Nanobody design against a phage head closure protein from Bacillota

Target sequence: MIQNLKHESYNDGILKYGNIKSKYTEGRRKIGEEFIPKGQLFYTEMSSRDTDILQASSMGYVIDLKLKVPYRPNISSKDKVQINDNIYDIKKFDSAKKKEIYLYLQKVGV

Starting nanobody, numbered sequentially along the chain: QVQLQESGGGLVQAGGSLRLSCAASGSVFSGNQVGWYRQAPGKQREFVAISEDDLIQYAGSVKGRFTISRDNAKNTVYLQMNSLEPEDTAVYYCNVLYEGRFYWGQGTQVTVSA

In silico complex, binder last:
């Protein structure tokens, strides 16, 4: 029996992924944004490697969180990620062999 | 309007089993993500299980003891809970992500006595 056939336990938390939709007044003035979820996933928080940090610096972003999640076909690098009350951009999306996805997240507004 | 109703909770001794049901007012589970959560008194709500198509995830504290399943013909989702422990005592909630919104049931109490 392969002991790690399925994924490791994703016990560090849950994220939602989806889109941001602008809210407007009846006068068409933008008053805020709303997160519209496409799904949610348990995740494992990963440590950034030196090479991850160098690549992020060369591409002009910082890594606030590096997360591992199960593969889903409907998650996209254009999605936003919500954890608790914080919204993150996906700055790098690494999905090999449709097994799991590594998400490199930068907090919105930093 | 999507309405969910949990049932199957109750009092059980440690080591026992319960099967929770989550019935929907319409055909909303097929093709959509469903989940089970729980909340113990004085604690934050925590996730228990998530199901979507062929993907199933469990919280580490329940993995190997709890099983999520579906009967789309009956618009019902189940949580089979085996080897119950006093720490599993909580109100259990189901939810579904339908058309960009989460819908929740009212919850069902599960109490596990030592």
């Amino acid at each position: 029996m392969i002991q790690n056939l399925k994924h490791e336990s994703y016990n560090d938390g849950i994220l939602k992924y989806g889109n941001i939709k602008s809210k407007y007044t009846e006068g068409r003035r933008k008053i805020g944004e709303e997160f519209i979820p496409k799904g949610q996933l348990f995740y494992t928080e990963m440590s950034s490697r030196d090479t991850d940090i160098l690549q992020a610096s060369s591409m002009g972003y910082v890594i606030d969180l590096k997360l591992k999640v199960p593969y889903r076909p409907n998650i996209s690098s254009k999605d936003k990620v919500q954890i608790n009350d914080n919204i993150y951009d996906i700055k790098k999306f690494d999905s090999a062999k449709k097994k799991e996805i590594y998400l490199y997240l930068q907090k919105v507004g930093v | 309007q999507v309405q969910l109703q949990e049932s199957g909770g109750g009092l059980v001794q440690a080591g026992g089993s319960l099967r929770l049901s989550c019935a929907a007012s319409g055909s909303v589970f097929s093709g959509n993500q469903v989940g089970w959560y729980r909340q113990a008194p004085g604690k934050q709500r925590e996730f228990v299980a998530i199901s979507e198509d062929d993907l199933i995830q469990y919280a580490g504290s329940v993995k190997g003891r709890f099983t999520i399943s579906r009967d789309n013909a009956k618009n019902t989702v189940y949580l089979q809970m085996n080897s119950l422990e006093p720490e599993d005592t909580a109100v259990y909630y189901c939810n579904v992500l339908y058309e960009g919104r989460f819908y929740w049931g009212q919850g069902t109490q599960v109490t596990v006595s030592a």

All structures and binding outcomes here are computed predictions, not measurements.

1. The first mutant has glutamate in place of Gln33 in CDR1, aspartate in place of Glu52 in CDR2 and aspartate in place of Glu99 in CDR3. Gln33 hydrogen-bonds to the target's Gln40, Glu52 forms a salt bridge with its Arg72, and Glu99 has no stable partner. The modelled interface deteriorates. No reliable binding mode emerges to explain why, and the starting design remains the parent sequence.

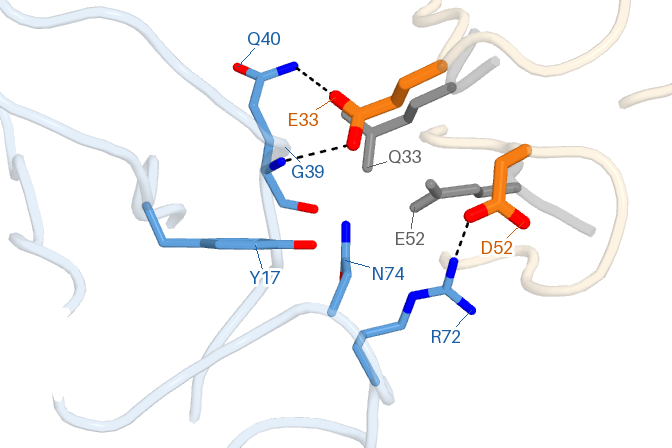
Binder Glu33 and Asp52 near target Gln40 and Arg72, with old side chains gray, new ones orange and target residues blue. Only one of the repeated predictions is pictured each time, with dashes for its possible hydrogen bonds; only those that persist from model to model count as bonds in the text.

2. Next come glutamate in place of Leu55, tyrosine in place of Gln57 and glutamine in place of Gly100. In CDR2, Leu55 rests on the target's Pro70 and Arg72, while Gln57 hydrogen-bonds to the backbone of its Phe42; Gly100 grazes its Ile36 and Pro37. A large deterioration follows in the modelled interface. The pose is uncertain, but disturbing two established CDR2 contacts is a plausible cause.

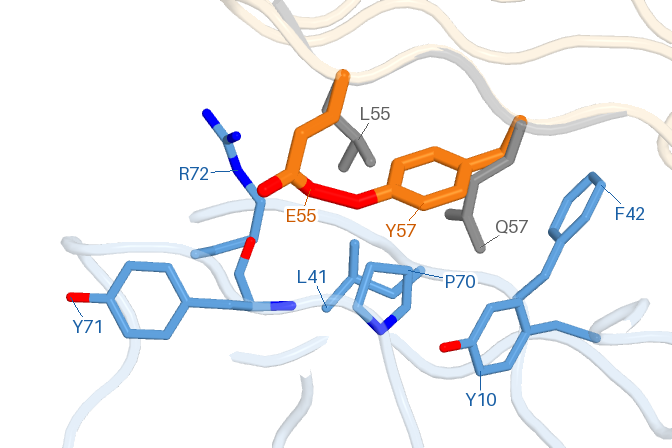
Binder Glu55 and Tyr57, overlaid on the parent pose, near target Phe42, Pro70 and Arg72.

3. Two CDR3 swaps put glycine in place of Leu97, which lies against the target's Pro37 and Lys38, and asparagine in place of the marginally engaged Gly100. The modelled interface deteriorates badly, with no dependable placement. Removing the leucine side chain probably sacrifices packing and loosens the loop.

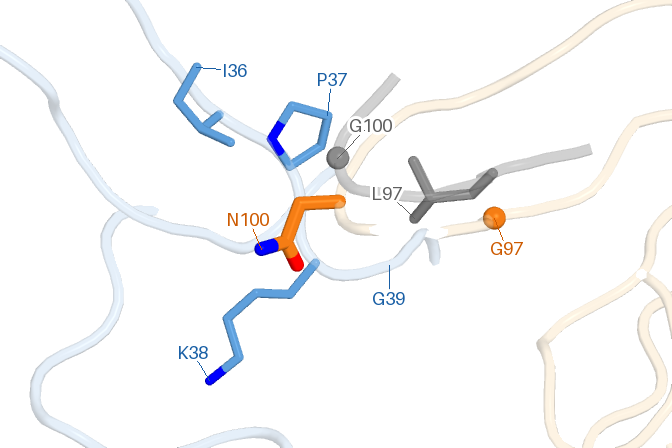
Binder Gly97 and Asn100 beside target Ile36, Pro37 and Lys38.

4. This mutant carries glutamine in place of Leu55, histidine in place of Leu97 and alanine in place of Phe102. Between them, the old residues cover the target's Pro70, Arg72, Pro37, Lys38, Lys16 and Gln40. Here the modelled interface deteriorates sharply. Its geometry is unresolved, though losing three hydrophobic side chains presumably leaves less to bury.

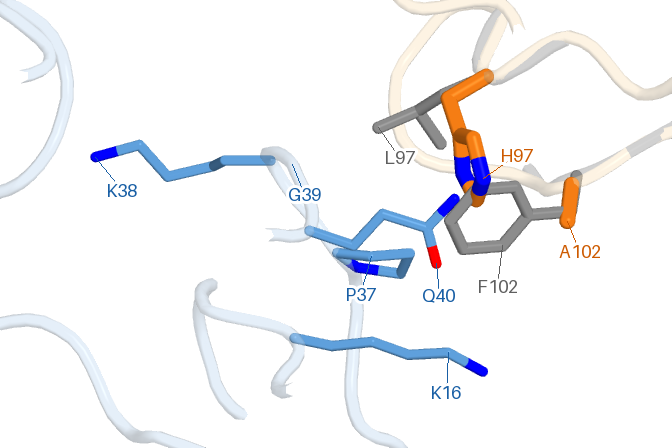
Binder His97 and Ala102, overlaid on the parent pose, near target Lys16, Pro37 and Lys38.

5. Tyrosine goes in place of Asp53, isoleucine in place of Gln57 and tryptophan in place of Gly100. Asp53 pairs with the target's Arg72, Gln57 bonds to its Phe42 backbone, and Gly100 contributes little contact. The modelled interface deteriorates greatly and yields no trustworthy pose. Tyrosine cannot supply the charge, nor isoleucine the hydrogen bond, and either loss could matter.

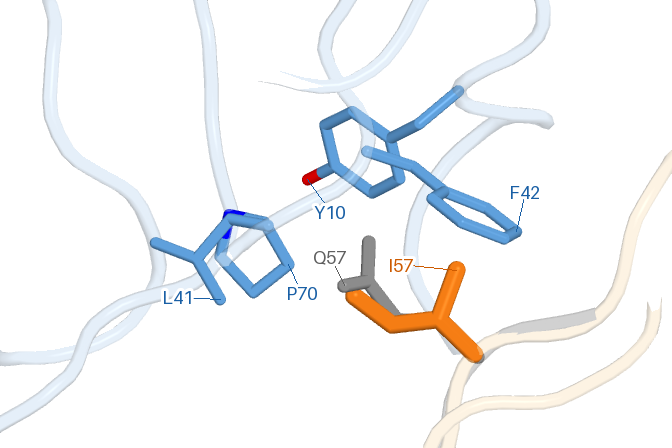
Binder Ile57, overlaid on the parent pose, near target Phe42 and Pro70.

6. Now we have asparagine in place of Gln33, tryptophan in place of Glu52 and phenylalanine in place of Ala59. The old residues respectively bond to the target's Gln40, pair with its Arg72 and skim its Asn11 and Phe42. The modelled interface improves greatly, and this mutant becomes the parent sequence. Trp52 spreads across the target's Tyr17, Gly39, Leu41, Arg72 and Asn74, while Phe59 covers its Asn11, Asp12, Gly13 and Phe42. Asn33 preserves the bonds to target Gln40, and binder Asn95 adds another. The surface buried by the two rings probably outweighs the lost salt bridge, though no swap is tested alone.

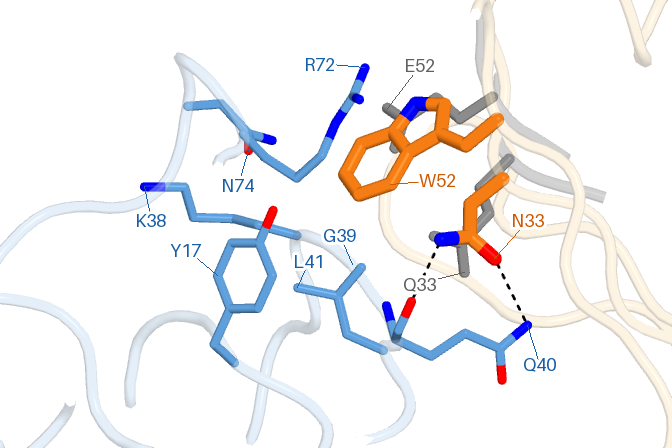
Binder Trp52 and Asn33 with target Tyr17, Gln40, Leu41, Arg72 and Asn74.

7. The swaps are aspartate in place of Leu55, which lies on the target's Pro70 and Arg72, and lysine in place of Phe59, which covers its Asn11 to Gly13 and Phe42. The result is a severe deterioration of the modelled interface, with no credible pose. Charged groups are likely poor substitutes for these nonpolar surfaces.

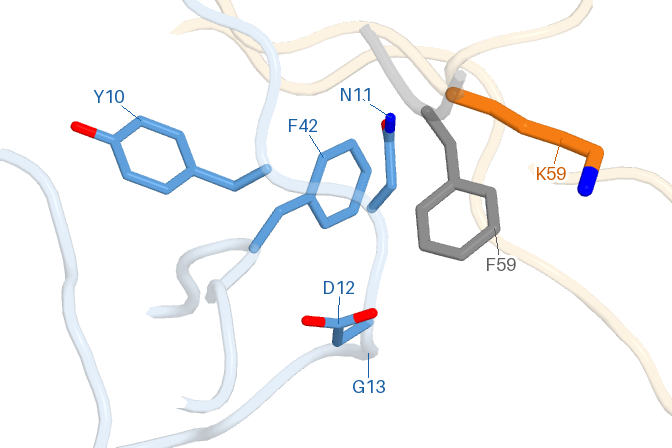
Binder Lys59, overlaid on the parent pose, near target Asn11, Asp12, Gly13 and Phe42.

8. Here valine stands in place of Trp52 and threonine in place of Ile56. Trp52 spans the patch around the target's Leu41, and Ile56 meets its Lys6 backbone and His7. The modelled interface deteriorates. Val52 reaches only target Arg72, Thr56 has no lasting contact, and the binder's Asp54 salt bridge and Asn95 hydrogen bond disappear. Valine seems too small to stand in for the indole ring.

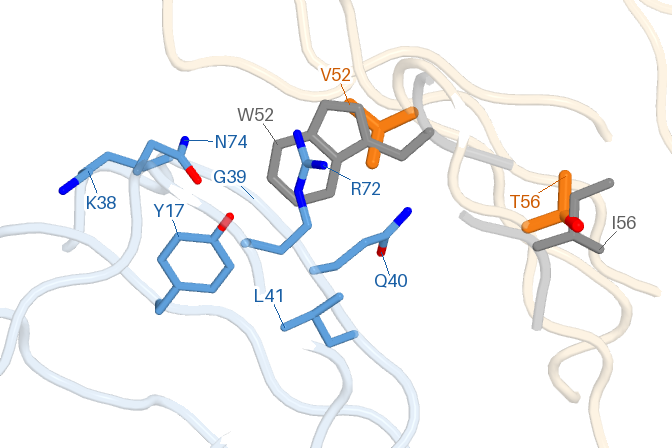
Binder Val52 and Thr56, shown with target Tyr17, Leu41, Arg72 and Asn74.

9. Arginine in place of Ile50 is paired with histidine in place of Phe59. Ile50 sits on the target's Gln40, Leu41 and Phe42, and Phe59 shares that last contact. The modelled interface deteriorates heavily. Without a reliable pose I can only infer a cost from putting a long, charged side chain against this largely nonpolar spot.

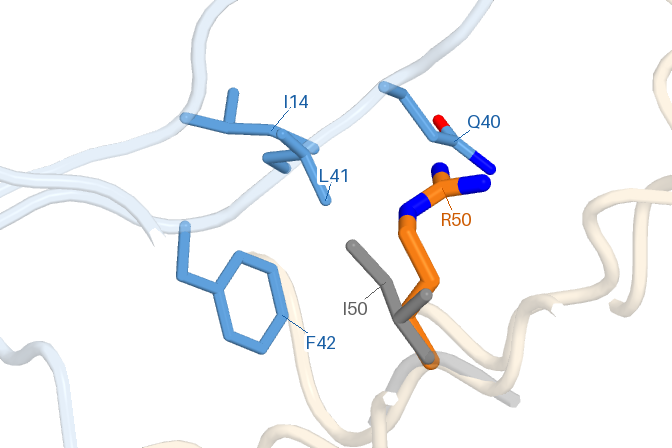
Binder Arg50, overlaid on the parent pose, near target Gln40, Leu41 and Phe42.

10. This mutant has alanine in place of Gln57, which engages the target's Phe42 and Pro70, and isoleucine in place of Tyr58, which brushes its N-terminal loop and Phe42. There is a steep deterioration in the modelled interface. Ala57 still touches target Phe42 but loses the backbone hydrogen bond and Pro70. Ile58 remains peripheral, and binder Phe59 slips off target Gly13. The missing glutamine amide is a likely contributor.

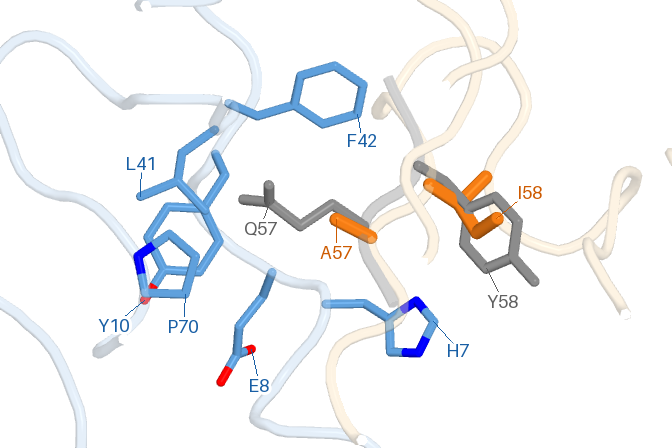
Binder Ala57 and Ile58 near target His7, Phe42 and Pro70.

11. In CDR1, aspartate goes in place of Gly31, which has no regular partner, and threonine in place of Gly35, which just reaches the target's Gln40. The modelled interface improves, so both swaps pass into the parent sequence. Thr35 hydrogen-bonds to target Gln40, while binder Asn33 keeps only its bond to that residue's backbone. Asp31 stays out of steady contact. The new hydroxyl may be a better-placed partner for the glutamine, but the two swaps cannot be separated.

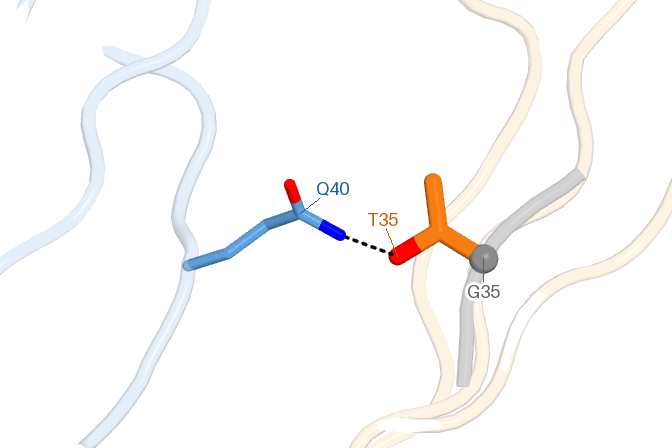
Binder Thr35 beside target Gln40.

12. Two conservative swaps put glutamate in place of Gln57 and isoleucine in place of Leu97. Gln57 bonds to the target's Phe42 backbone, and Leu97 lines its Pro37 to Gly39. The modelled interface deteriorates substantially. Glu57 loses the hydrogen bond and target Pro70, plausibly because a carboxylate cannot donate to a backbone carbonyl. Ile97 trades target Lys38 for Gln40, which binder Phe102 no longer touches.

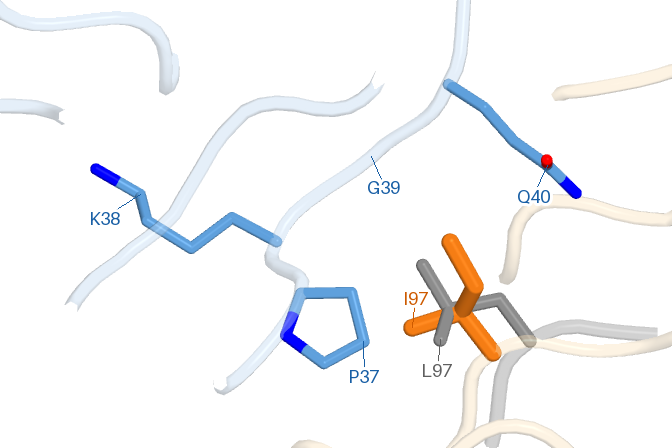
Binder Ile97 alongside target Pro37, Lys38, Gly39 and Gln40.

13. Glutamate comes in place of Asn33, a partner of the target's Gln40 backbone, and aspartate in place of Trp52, which covers the patch around its Leu41. The modelled interface deteriorates. Glu33 adds contacts with target Gly39 and Gln40, and Asp52 makes a salt bridge and a backbone hydrogen bond with target Arg72. These apparently fail to repay the lost ring packing, and binder Phe47, Phe59 and Leu97 also shed contacts.

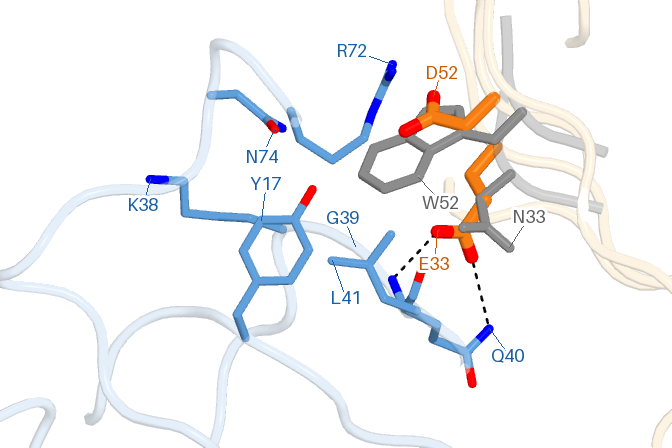
Binder Asp52 and Glu33 with target Gly39, Gln40 and Arg72.

14. We next have serine in place of Leu55, methionine in place of Ile56 and tryptophan in place of Gly100. Leu55 lies against the target's Pro70 and Arg72, whereas the other two now only graze its Leu5 and its Ile36 and Pro37, respectively. The modelled interface deteriorates by a wide margin. Ser55 hydrogen-bonds to target Arg72, Trp100 meets target Ile36, and Met56 finds no partner. Binder Trp52 loses target Tyr17 and Asn74, suggesting that the leucine helps seat CDR2.

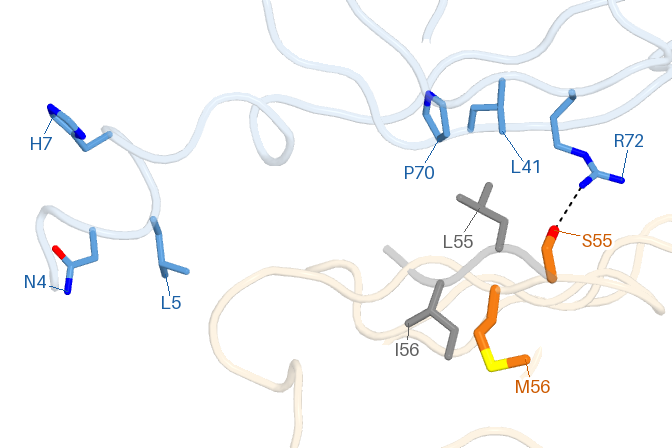
Binder Ser55 and Met56 near target Leu5, Pro70 and Arg72.

15. This mutant puts glutamine in place of Asn33 and tryptophan in place of Gln57, residues that bond to the target backbone at Gln40 and Phe42, respectively. The deterioration of the modelled interface is large. Gln33 keeps its bond, but Trp57 lies on target Tyr10 and Phe42, giving up the hydrogen bond and Pro70. Binder Phe47, Ile50 and Phe59 lose contacts too, so the ring may displace its neighbours.

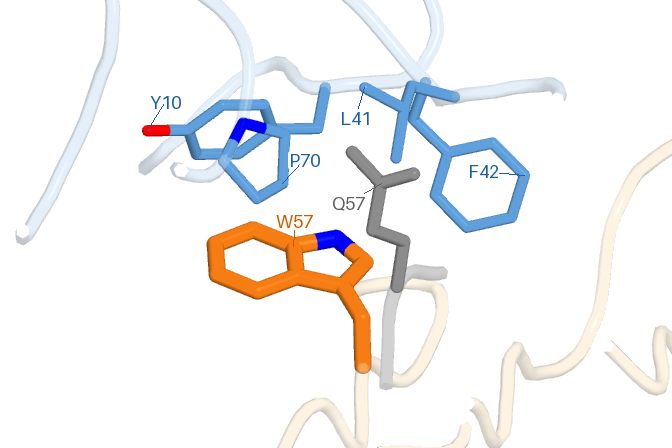
Binder Trp57 among target Tyr10, Phe42 and Pro70.

16. The swaps are methionine in place of Tyr58, leucine in place of Phe59 and tyrosine in place of Phe102. Tyr58 is peripheral, Phe59 covers the target's Asn11 to Gly13 and Phe42, and Phe102 meets its Lys16, Pro37 and Gln40. The modelled interface deteriorates considerably. Tyr102 retains those partners and Met58 stays marginal, but Leu59 merely brushes target Asn11 and Phe42. Position 59 seems to need a flat ring, beyond simple hydrophobicity.

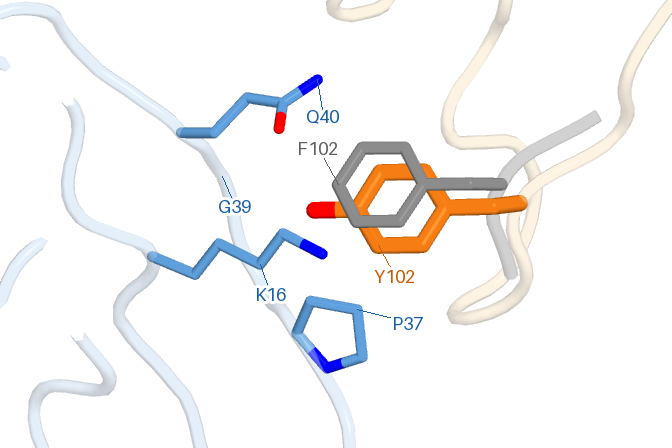
Binder Tyr102 against target Lys16, Pro37 and Gln40.

17. Leucine goes in place of Ile50, phenylalanine in place of Ile56 and valine in place of Leu97. The old residues respectively cover the target's Gln40 to Phe42, skim its Leu5 and line its Pro37 to Gly39. Deterioration follows in the modelled interface. Leu50 keeps the same partners, Phe56 has none, and Val97 exchanges target Lys38 for Gln40, as isoleucine does. Beta-branching may suit position 97 poorly, though the contacts explain little here.

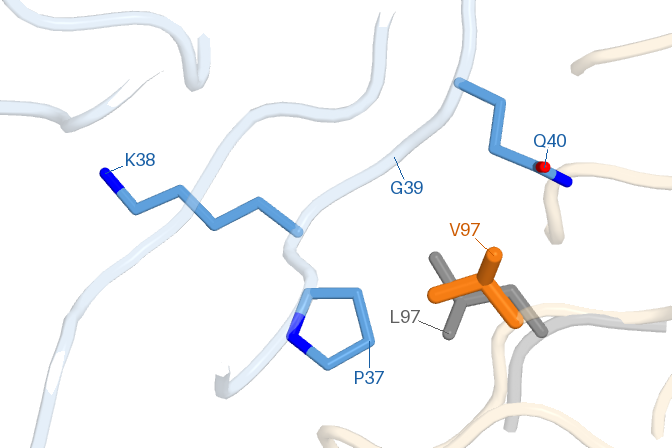
Binder Val97 beside target Pro37, Lys38, Gly39 and Gln40.

18. This mutant combines glutamine in place of Asn33, aspartate in place of Trp52 and alanine in place of Phe59. Asn33 bonds to the target's Gln40 backbone, and the rings cover the patches around its Leu41 and Gly13. The modelled interface deteriorates drastically. Gln33 holds the bond and Asp52 pairs with target Arg72, but Ala59 hardly makes contact. The fall exceeds that of mutant 13, consistent with an added cost for losing the second ring.

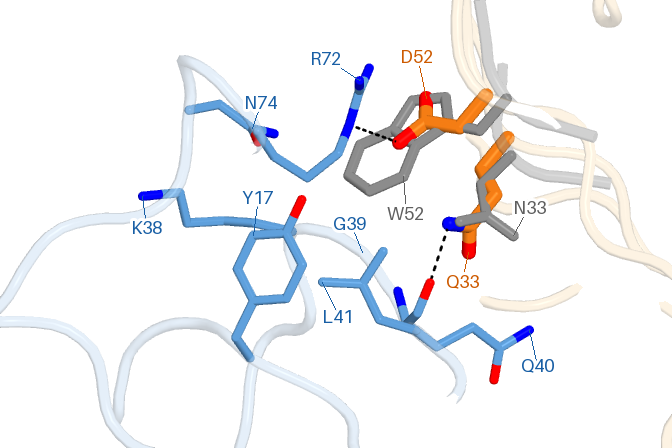
Binder Asp52 and Gln33 near target Gly39, Gln40 and Arg72.

19. Valine comes in place of Asn33, phenylalanine in place of Ile50 and arginine in place of Leu55. The old residues engage the target's Gln40 backbone, its Gln40 to Phe42 stretch, and its Pro70 and Arg72, respectively. The modelled interface deteriorates strongly, leaving no dependable pose. A lost hydrogen bond, crowding at position 50 and repulsion from target Arg72 are all possible causes.

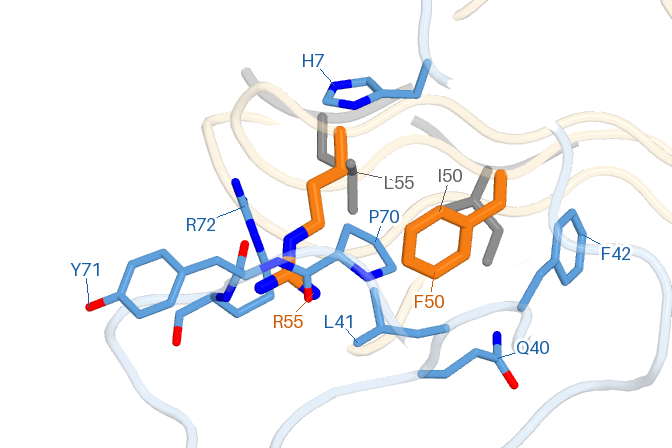
Binder Arg55 and Phe50, overlaid on the parent pose, near target Phe42, Pro70 and Arg72.

The best design is mutant 11, which carries Asp31, Asn33, Thr35, Trp52 and Phe59. Its modelled interface improves greatly on the start, although the prediction is only moderately confident.

Final sequence: QVQLQESGGGLVQAGGSLRLSCAASGSVFSDNNVTWYRQAPGKQREFVAISWDDLIQYFGSVKGRFTISRDNAKNTVYLQMNSLEPEDTAVYYCNVLYEGRFYWGQGTQVTVSA

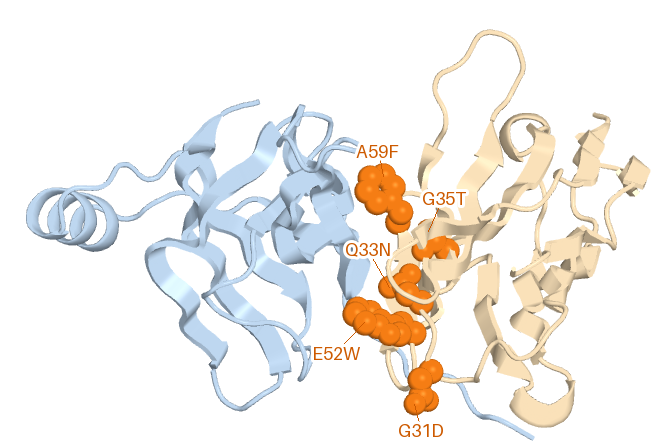
The final complex, with the target pale blue, the binder pale orange and side chains that differ from the start as orange spheres.

The predictions favor a binder centred on the target's Gly39 to Phe42 strand, with an aromatic ring on either side: Trp52 over the target's Tyr17, Leu41 and Arg72, and Phe59 over its Asn11 to Gly13. The target's Gln40 takes hydrogen bonds from binder Asn33, Thr35 and framework Tyr37, and its Phe42 backbone appears to want the amide of Gln57. Nonpolar side chains at binder Phe47, Ile50, Leu55, Leu97 and Phe102 supply the remaining packing, while Asp54 answers the charge of target Arg72.

The changes to avoid are shrinking either ring, exchanging that packing for charged or polar groups, and replacing Gln57 or Leu97, even conservatively. Added bulk at binder positions 56 and 100 shows no predicted benefit. Because every mutant combines swaps, these preferences remain inferences about the individual positions.